An antibody Fv against a DUF427 domain-containing protein

The starting design is an antibody Fv that sits, mostly through its VH loops, on a DUF427 domain-containing protein from Paracoccaceae.

Target: MASDIRIRKVPGRWVVRSDGAVLAETADALELEEDTLAPIILFPREDVAMAFLDAEGREDRALGTTQHFALVDASTTTPAVAWSVETPHADAARLAGHIAFDMRKVTVERL

Starting design: VH: EVQLVESGGGLVQPGGSLRLSCAASEFSLVDYLISWVRQAPGKGLEWVSVIITRYQTYYADSVKGRFTISRDSSKNTLYLQMNSLRAEDTAVYYCARGKNRQPLDYWGQGTLVTVSS VL: DIQMTQPPSPLFASVGDRVTITCRASQSIDSYLAWYQQKPGKAPKLLIYKASNLQSGVPSRFSGSGSETEFTLTISSLQPDDFATYYCQQYNKYPLTFGQGTKVEIK

Here is the predicted structure of the unmutated complex.
């Protein structure tokens, strides 16, 4: 079943923070809108502190195979902080190489 | 298999500049913390710099203001721009791979920088 | 900065000896301590991480112990291949810092 999605570049400089640490910062963020769901801001992988993220489970979703990531800081691990669509379907191809974050666990803001 | 290959070393006069490269293969360097570590002849290891993102870089006090770490993700290559070189910068420069709260698990073979008149 | 101190080099030993190398941190580093082996002309090789965990492919005669500020690398029965320089390194906070190294030489 096809979902109605829109992917666009959004203006401005965007930041992701967790307890004072900056996990991502970019001027090249994308916005994903799916049907009636809240928009999701995605960050180019090269602008994300990926070395602080550990890969955990994968699953197949409507947009493509999705890789999940835990945040590893200090001596703690916070699961399911971020995700990426590793093999996006054709209509979601622009999501390749981008990371999204769970806004209930980290702060995503436009500067 | 994981490889890190340094290049760009050579002989340079004090006050001069060099740019070192570290080419990574079999992994994406943006997923890791790649540090520069140096070793003066007959001396111990000294951490020099690390890049987390293009906006988050760290340097040893001995090189701050003179060295700049960067990377090109499309070439999977890390760089160290070394300006205002001094004799005490003479060393073999290694790039070494780690992650947050993890040790340096893979090292390149190093490239020699000699700063001498 | 966190200073890492190792005993003076060299440390003389014979094949078959139990060799112990200590490392002291100037402040607590929890257990974020690594041990590296380096032979002349070669890059360092990771032996032990998180104070006591053996890196894959490293012989079981190597072991590590300690926490906070006091750490020990032990070689239970020294082999000819183990004559090298050993560095401790903290990775609790930046800047990352190494001990000055302890060279194990043949007696």
């Amino acid at each position: 079943m096809a979902s109605d999605i829109r992917i666009r570049k959004v203006p401005g400089r965007w930041v992701v923070r967790s307890d004072g640490a900056v996990l991502a910062e970019t001027a090249d963020a994308l916005e994903l809108e799916e049907d009636t769901l809240a928009p999701i801001i995605l960050f180019p992988r090269e602008d994300v502190a990926m070395a602080f993220l550990d890969a955990e489970g994968r699953e197949d979703r409507a947009l493509g195979t999705t890789q999940h990531f835990a945040l590893v800081d200090a001596s703690t691990t916070t699961p399911a902080v971020a995700w990426s669509v590793e093999t996006p379907h054709a209509d979601a191809a622009r999501l390749a190489g981008h990371i999204a974050f769970d806004m209930r666990k980290v702060t995503v803001e436009r500067l | 298999e994981v490889q890190l290959v340094e290049s760009g070393g050579g002989l340079v006069q004090p006050g001069g500049s060099l740019r070192l490269s570290c080419a990574a293969s079999e992994f994406s360097l943006v997923d890791y913390l790649i540090s520069w570590v140096r070793q003066a002849p007959g001396k111990g290891l000294e951490w020099v710099s690390v890049i987390i993102t293009r906006y988050q870089t760290y340097y040893a006090d001995s090189v701050k203001g003179r060295f700049t770490i960067s990377r090109d993700s499309s070439k999977n290559t890390l760089y160290l721009q070394m300006n205002s070189l001094r004799a005490e910068d003479t060393a073999v420069y290694y790039c070494a791979r780690g992650k947050n709260r993890q040790p340096l698990d893979y090292w390149g073979q190093g490239t020699l920088v000699t700063v001498s008149s | 900065d966190i200073q890492m101190t190792q005993p003076p080099s060299p440390l003389f030993a014979s094949v078959g000896d139990r060799v112990t190398i200590t490392c002291r941190a100037s402040q607590s580093i929890d257990s974020y301590l690594a041990w590296y082996q380096q032979k002349p002309g070669k890059a360092p090789k990771l032996l032990i991480y998180k104070a006591s965990n053996l890196q894959s492919g490293v012989p079981s005669r190597f072991s590590g112990s300690g926490s906070e500020t006091e750490f020990t690398l032990t070689i239970s029965s020294l082999q000819p291949d183990d004559f090298a320089t050993y560095y401790c390194q903290q990775y609790n906070k930046y800047p990352l810092t190494f001990g000055q190294g302890t060279k194990v030489e043949i007696k």

Structures and changes in binding are all predicted here; none is measured. Numbering runs sequentially along each chain. Binder residues are marked VH or VL, and unmarked residues are the target's.

In CDR-H1, VH Asp31 forms a salt bridge with Arg45. In CDR-H2, VH Ile52 rests on Ala49 and Phe52, VH Thr53 lies along Asp47, Val48 and Ala49, and VH Arg54 pairs with Asp47. CDR-H3 runs past Ala51 to Asp54 and reaches Ala74, whose backbone hydrogen-bonds to VL Tyr32. Each mutant is made from the parent, the best design so far.

1. Where does the VL Asn92Tyr mutant stand relative to the parent? About level in predicted binding. Neither side chain at this CDR-L3 position keeps hold of the target, so the ring seems to have nothing to work with. The parent stays.

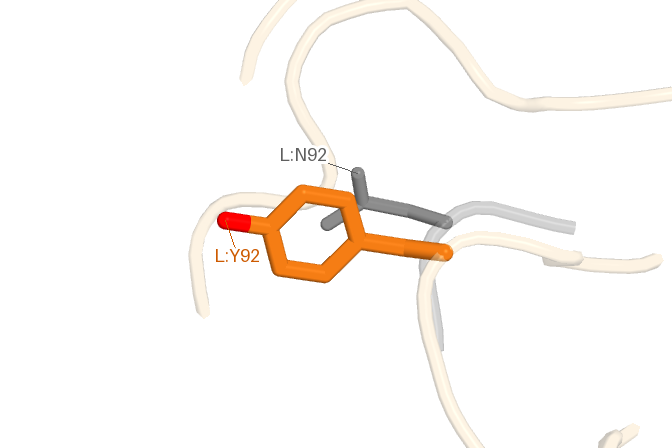
VL Asn92Tyr, with the old side chain gray and the new one orange; target residues, blue in these close-ups, are too distant to appear here. The close-ups each come from a single predicted structure, whose polar contacts are dashed; some don't hold up in repeat predictions, and the text doesn't count them.

2. Is binding diminished in the VH Thr53Met mutant? Yes, the prediction is weaker. Methionine keeps threonine's contacts and adds Val22, Leu23 and Ala24. However, VH Tyr55 stops packing on Arg13, and VH Gln56 loses its hydrogen bond to the Val22 backbone. The longer side chain may displace its neighbours, and it is dropped.

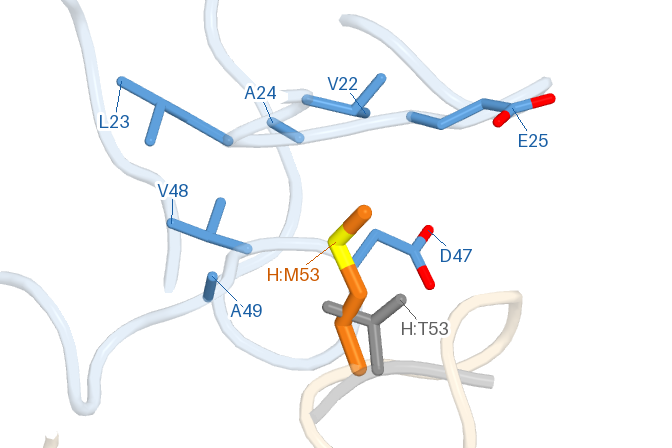
VH Thr53Met among target residues 22 to 25 and 47 to 49.

3. What do VH Asp31Gly, Arg54Ile and Asn100His do to affinity? They lower it sharply in the model. The salt bridges to Arg45 and Asp47 both disappear. Histidine keeps the backbone bond to Ala51 and the packing on Phe52, but lacks asparagine's hydrogen bond to the Val72 backbone. Any of these losses could contribute, and no mutation is kept.

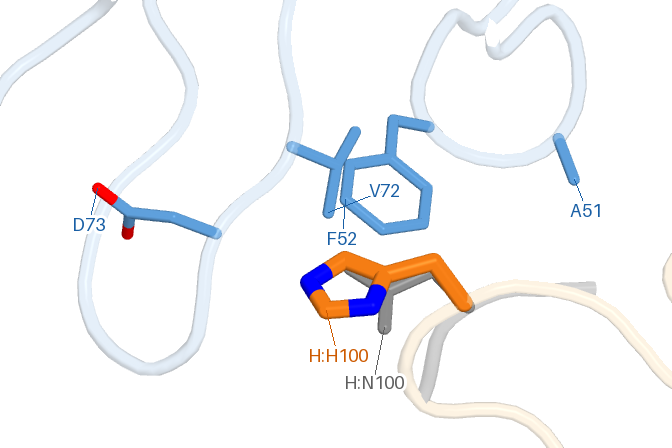
VH Asn100His beside Ala51, Phe52, Val72 and Asp73.

4. Following VH Ile52Thr and Arg54Lys, how does the binder compare with the parent? It is predicted to bind far worse. The mutant cannot be placed reliably, so its contacts are unknown. Threonine offers less hydrophobic surface for Ala49 and Phe52, and lysine keeps the charge but lacks arginine's forked tip for Asp47. Either could matter; both are discarded.

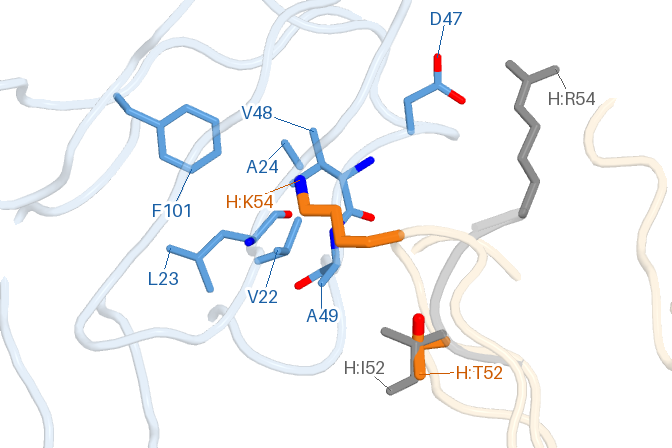
VH Arg54Lys and Ile52Thr, overlaid on the parent's pose, near the target's Val22, Asp47, Ala49 and Phe101.

5. Does VH Thr53Asp strengthen, weaken or preserve binding? It weakens it, by this estimate. Where threonine packs against Asp47, Val48 and Ala49, aspartate only grazes them. A negative charge beside Glu46 and Asp47 is probably unwelcome, and threonine stays.

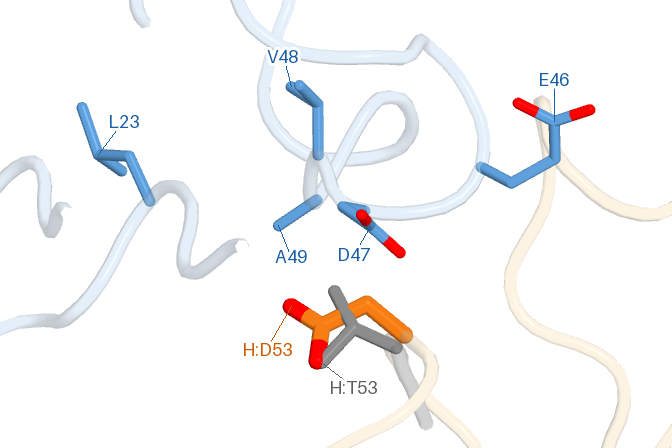
VH Thr53Asp near Leu23 and target residues 46 to 49.

6. Where does the mutant with VH Thr53Ser, Tyr55Gln and Arg101Tyr stand? Ahead of the parent in predicted binding. Serine still fits against Asp47 and Val48. Glutamine keeps Glu25 and trades tyrosine's contacts with Arg13 for a hydrogen bond to Asp47. In CDR-H3, the new tyrosine covers Asp73 as well as Ala74. VH Arg54 also gains a backbone hydrogen bond with Glu46, suggesting that CDR-H2 settles closer. The credit cannot be divided, and all three mutations enter the new parent.

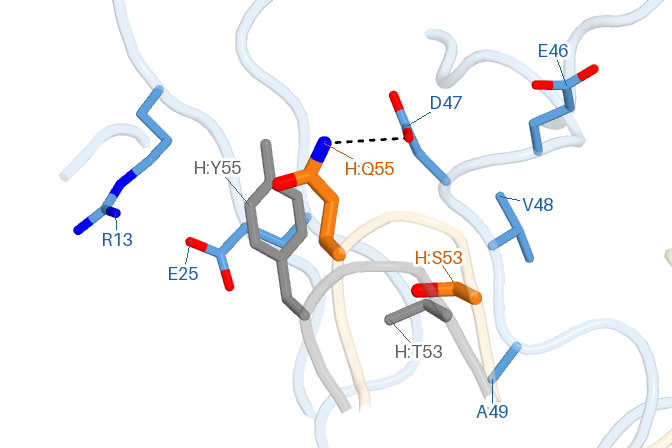
VH Tyr55Gln and Thr53Ser with Arg13, Glu25 and target residues 46 to 49.

7. Is binding diminished by VH Ser53Leu with Lys99Tyr? Yes, severely, according to the prediction, and no dependable pose emerges. Leucine may crowd the spot by Asp47 and Val48, as methionine seemed to. Tyrosine also removes a positive charge near Asp54, although the parent's lysine only brushes that residue. Neither is kept.

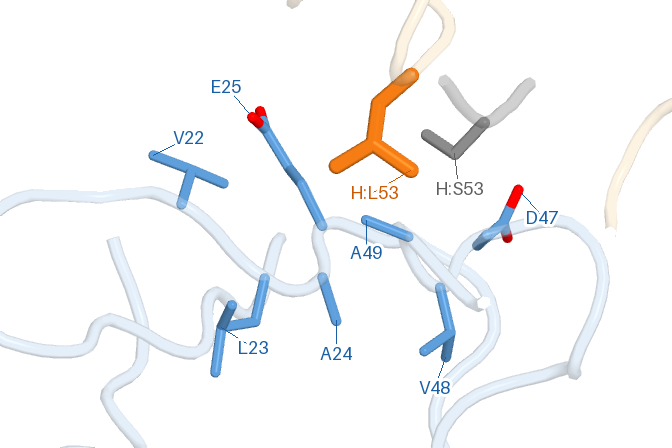
VH Ser53Leu among target residues 22 to 25 and 47 to 49.

8. What do VH Val30Ile, Ile52Trp and Lys99Val do to affinity? They lower the computed affinity. Isoleucine packs more firmly on Arg45 and Glu46, tryptophan retains Ala49 and Phe52, and valine only skims Ala51. Glu46 swaps its salt bridge from VH Arg54 to framework VH Arg71, and VH Asn100 loses its backbone bond with Ala51. The added bulk may shift the fit, and the parent stands.

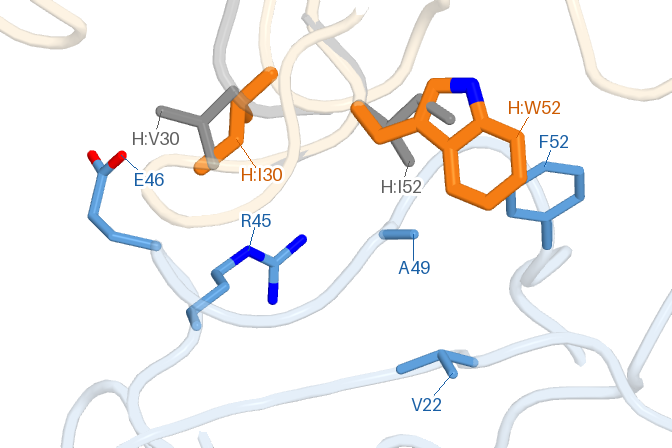
VH Ile52Trp and Val30Ile with Val22, Arg45, Glu46, Ala49 and Phe52.

9. Following VH Asp31Tyr, Tyr32Ile and Asn100Phe, how does the binder compare? It is expected to bind much worse. The new tyrosine packs on Met50 but offers Arg45 only a hydrogen bond in place of a salt bridge. VH position 32 stays marginal. Phenylalanine keeps Phe52 but loses asparagine's bonds to Ala51 and Val72. Extra hydrophobic surface apparently cannot replace these polar links, and the set is dropped.

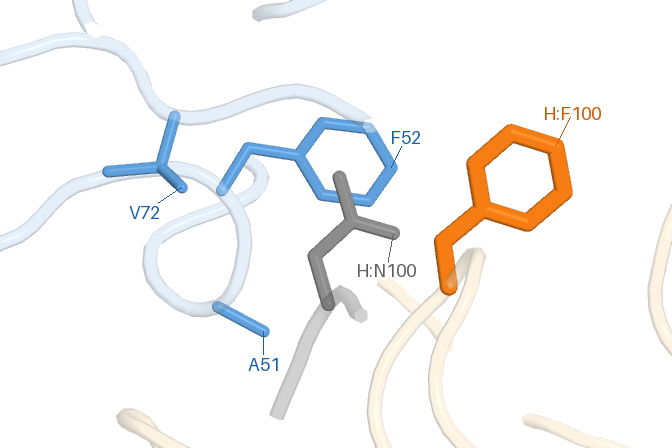
VH Asn100Phe beside Ala51, Phe52 and Val72.

10. Does VH Arg54His strengthen, weaken or preserve binding? It weakens it greatly, by this estimate. Histidine retains the backbone bond and packing with Glu46, but the salt bridges to Glu46 and Asp47 vanish, and VH Gln55 lets go of Asp47. This single mutation suggests that the acidic loop needs arginine's charge and reach, consistent with the mutants carrying isoleucine or lysine here. Arginine stays.

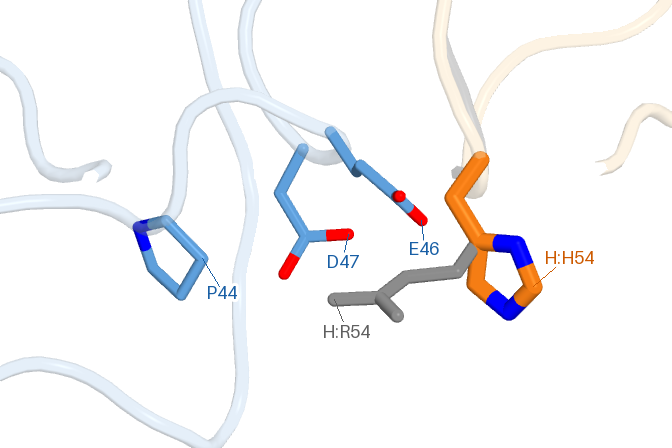
VH Arg54His beside Pro44, Glu46 and Asp47.

11. Where does the VL Tyr32Ser mutant stand? Ahead of the parent, as modelled. Serine gives up the hydrogen bond to the Ala74 backbone and makes no lasting contact. Elsewhere, VH Gln55 gains a hydrogen bond to Arg13 and VH Lys99 packs on Ala51. Removing the CDR-L1 ring may let VH seat better, though the local contacts do not explain the gain. This becomes the parent.

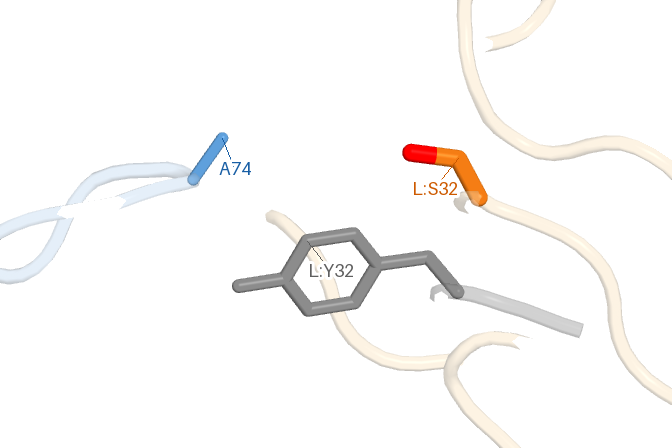
VL Tyr32Ser near Ala74.

12. Is binding diminished by VH Gly98Ser with Lys99Arg? No, it is predicted to be enhanced. Serine lightly touches Ala51, where glycine had no steady contact. Arginine keeps lysine's contacts with Ala51 and the Leu53 backbone, and adds a hydrogen bond to the Met50 backbone and a salt bridge with Asp54. Its broad, hydrogen-donating tip plausibly suits this cluster of oxygens, but serine may contribute too. Both are carried forward.

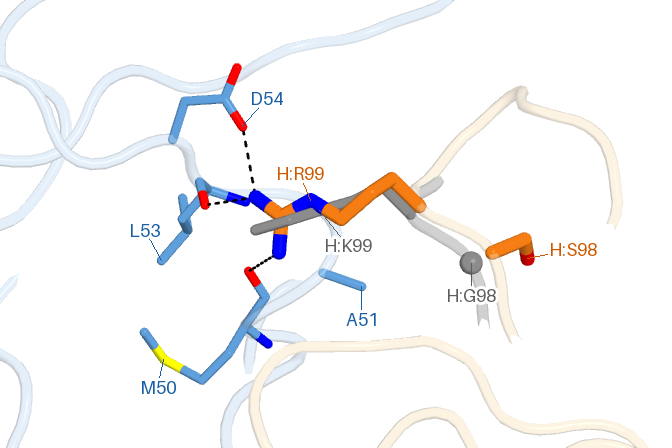
VH Lys99Arg and Gly98Ser with Met50, Ala51, Leu53 and Asp54.

13. What does VH Leu33Gln do to affinity? It leaves the predicted affinity about the same. Glutamine packs on Ala51 as leucine does, so this CDR-H1 contact seems to tolerate a polar side chain of similar size. The parent keeps leucine.

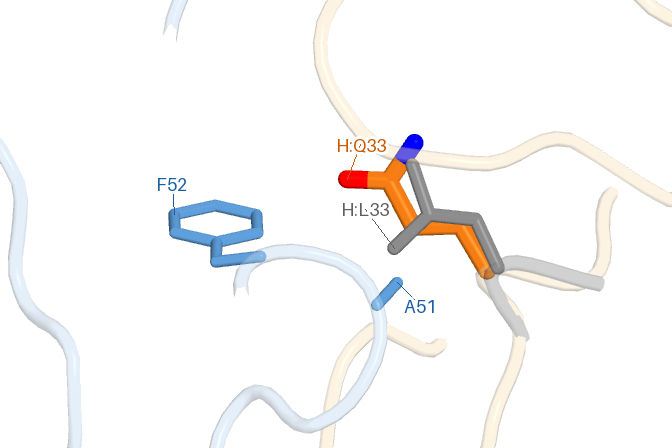
VH Leu33Gln beside Ala51 and Phe52.

14. Following VH Val30Ala, Gln55Gly and Tyr101Phe, how does the binder compare? It binds far worse in the model, with no trustworthy pose. Alanine offers Arg45 less surface, glycine removes the side chain that bonds to Arg13 and Asp47, and phenylalanine lacks the hydroxyl of the ring lying on Asp73 and Ala74. Losing glutamine is a plausible cause, but it is not tested alone. None is kept.

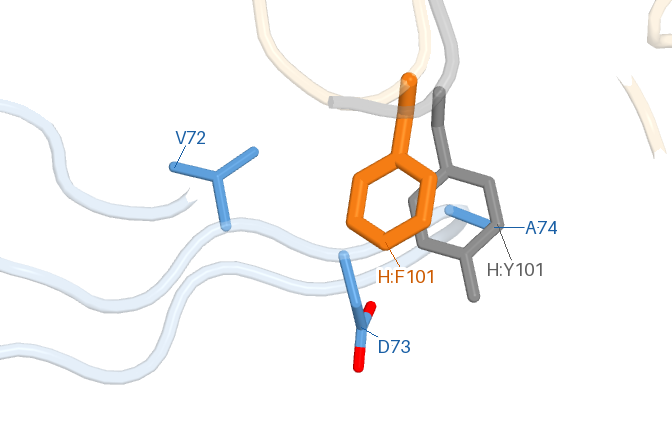
VH Tyr101Phe, overlaid on the parent's pose, near Val72, Asp73 and Ala74.

15. Do VH Arg99Val and VL Lys50Leu strengthen, weaken or preserve binding? They weaken it, by this estimate. Valine keeps Ala51 but cannot reproduce arginine's bonds to Met50, Leu53 and Asp54. In CDR-L2, leucine loses lysine's hydrogen bond to the Ala74 backbone. New packing elsewhere evidently fails to compensate, and the parent stays.

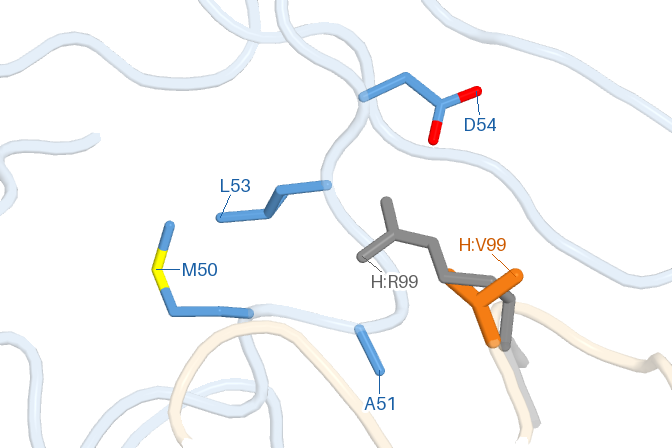
VH Arg99Val with Met50, Ala51, Leu53 and Asp54.

16. Where does the VH Tyr101Leu mutant stand? Roughly level with the parent in predicted binding. Leucine covers Asp73 and Ala74 as tyrosine does, so an aromatic ring seems unnecessary. VH Val30 slips from Arg45 and VH Arg99 loses its bond to Met50, at little apparent cost. Tyrosine is retained.

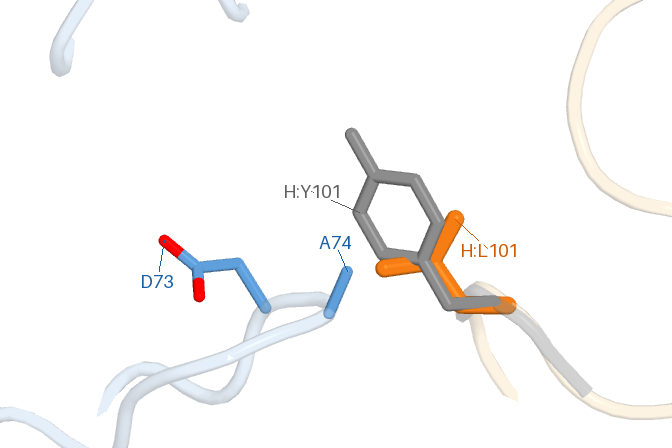
VH Tyr101Leu beside Asp73 and Ala74.

The best design overall is mutant 12, carrying VH Thr53Ser, Tyr55Gln, Gly98Ser, Lys99Arg and Arg101Tyr, plus VL Tyr32Ser. It is predicted to bind far better than the start, with a confidently modelled interface.

Final design: VH: EVQLVESGGGLVQPGGSLRLSCAASEFSLVDYLISWVRQAPGKGLEWVSVIISRQQTYYADSVKGRFTISRDSSKNTLYLQMNSLRAEDTAVYYCARSRNYQPLDYWGQGTLVTVSS VL: DIQMTQPPSPLFASVGDRVTITCRASQSIDSSLAWYQQKPGKAPKLLIYKASNLQSGVPSRFSGSGSETEFTLTISSLQPDDFATYYCQQYNKYPLTFGQGTKVEIK

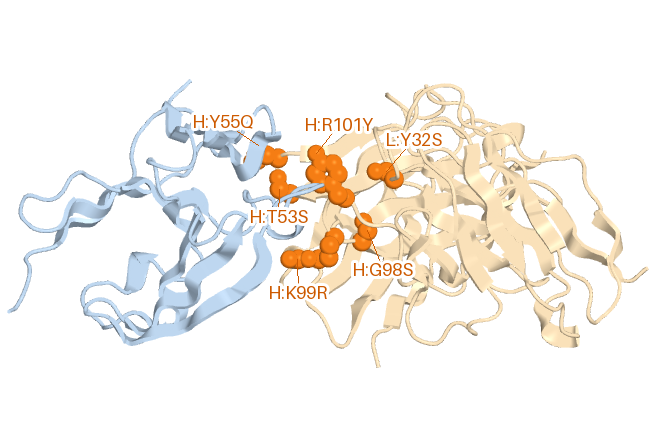
The final complex, with the target pale blue, the binder pale orange and the side chains that differ from the start as orange spheres.

What does this target want from a binder? The predictions favor arginine at VH 54, facing Glu46 and Asp47; this has the clearest support from a single mutation. They also favor a small, uncharged residue at VH 53 and serine over tyrosine at VL 32. Combined mutations point, less certainly, to aspartate at VH 31 for Arg45, isoleucine at VH 52 for Ala49 and Phe52, glutamine at VH 55 for Arg13 and Asp47, arginine at VH 99 for Asp54 and nearby backbone, and asparagine at VH 100 for Ala51 and Val72. VH 33, VH 101 and VL 92 allow some variety. The predictions disfavor bulk or negative charge at VH 53, and trading the charged and hydrogen-bonding anchors for hydrophobic side chains.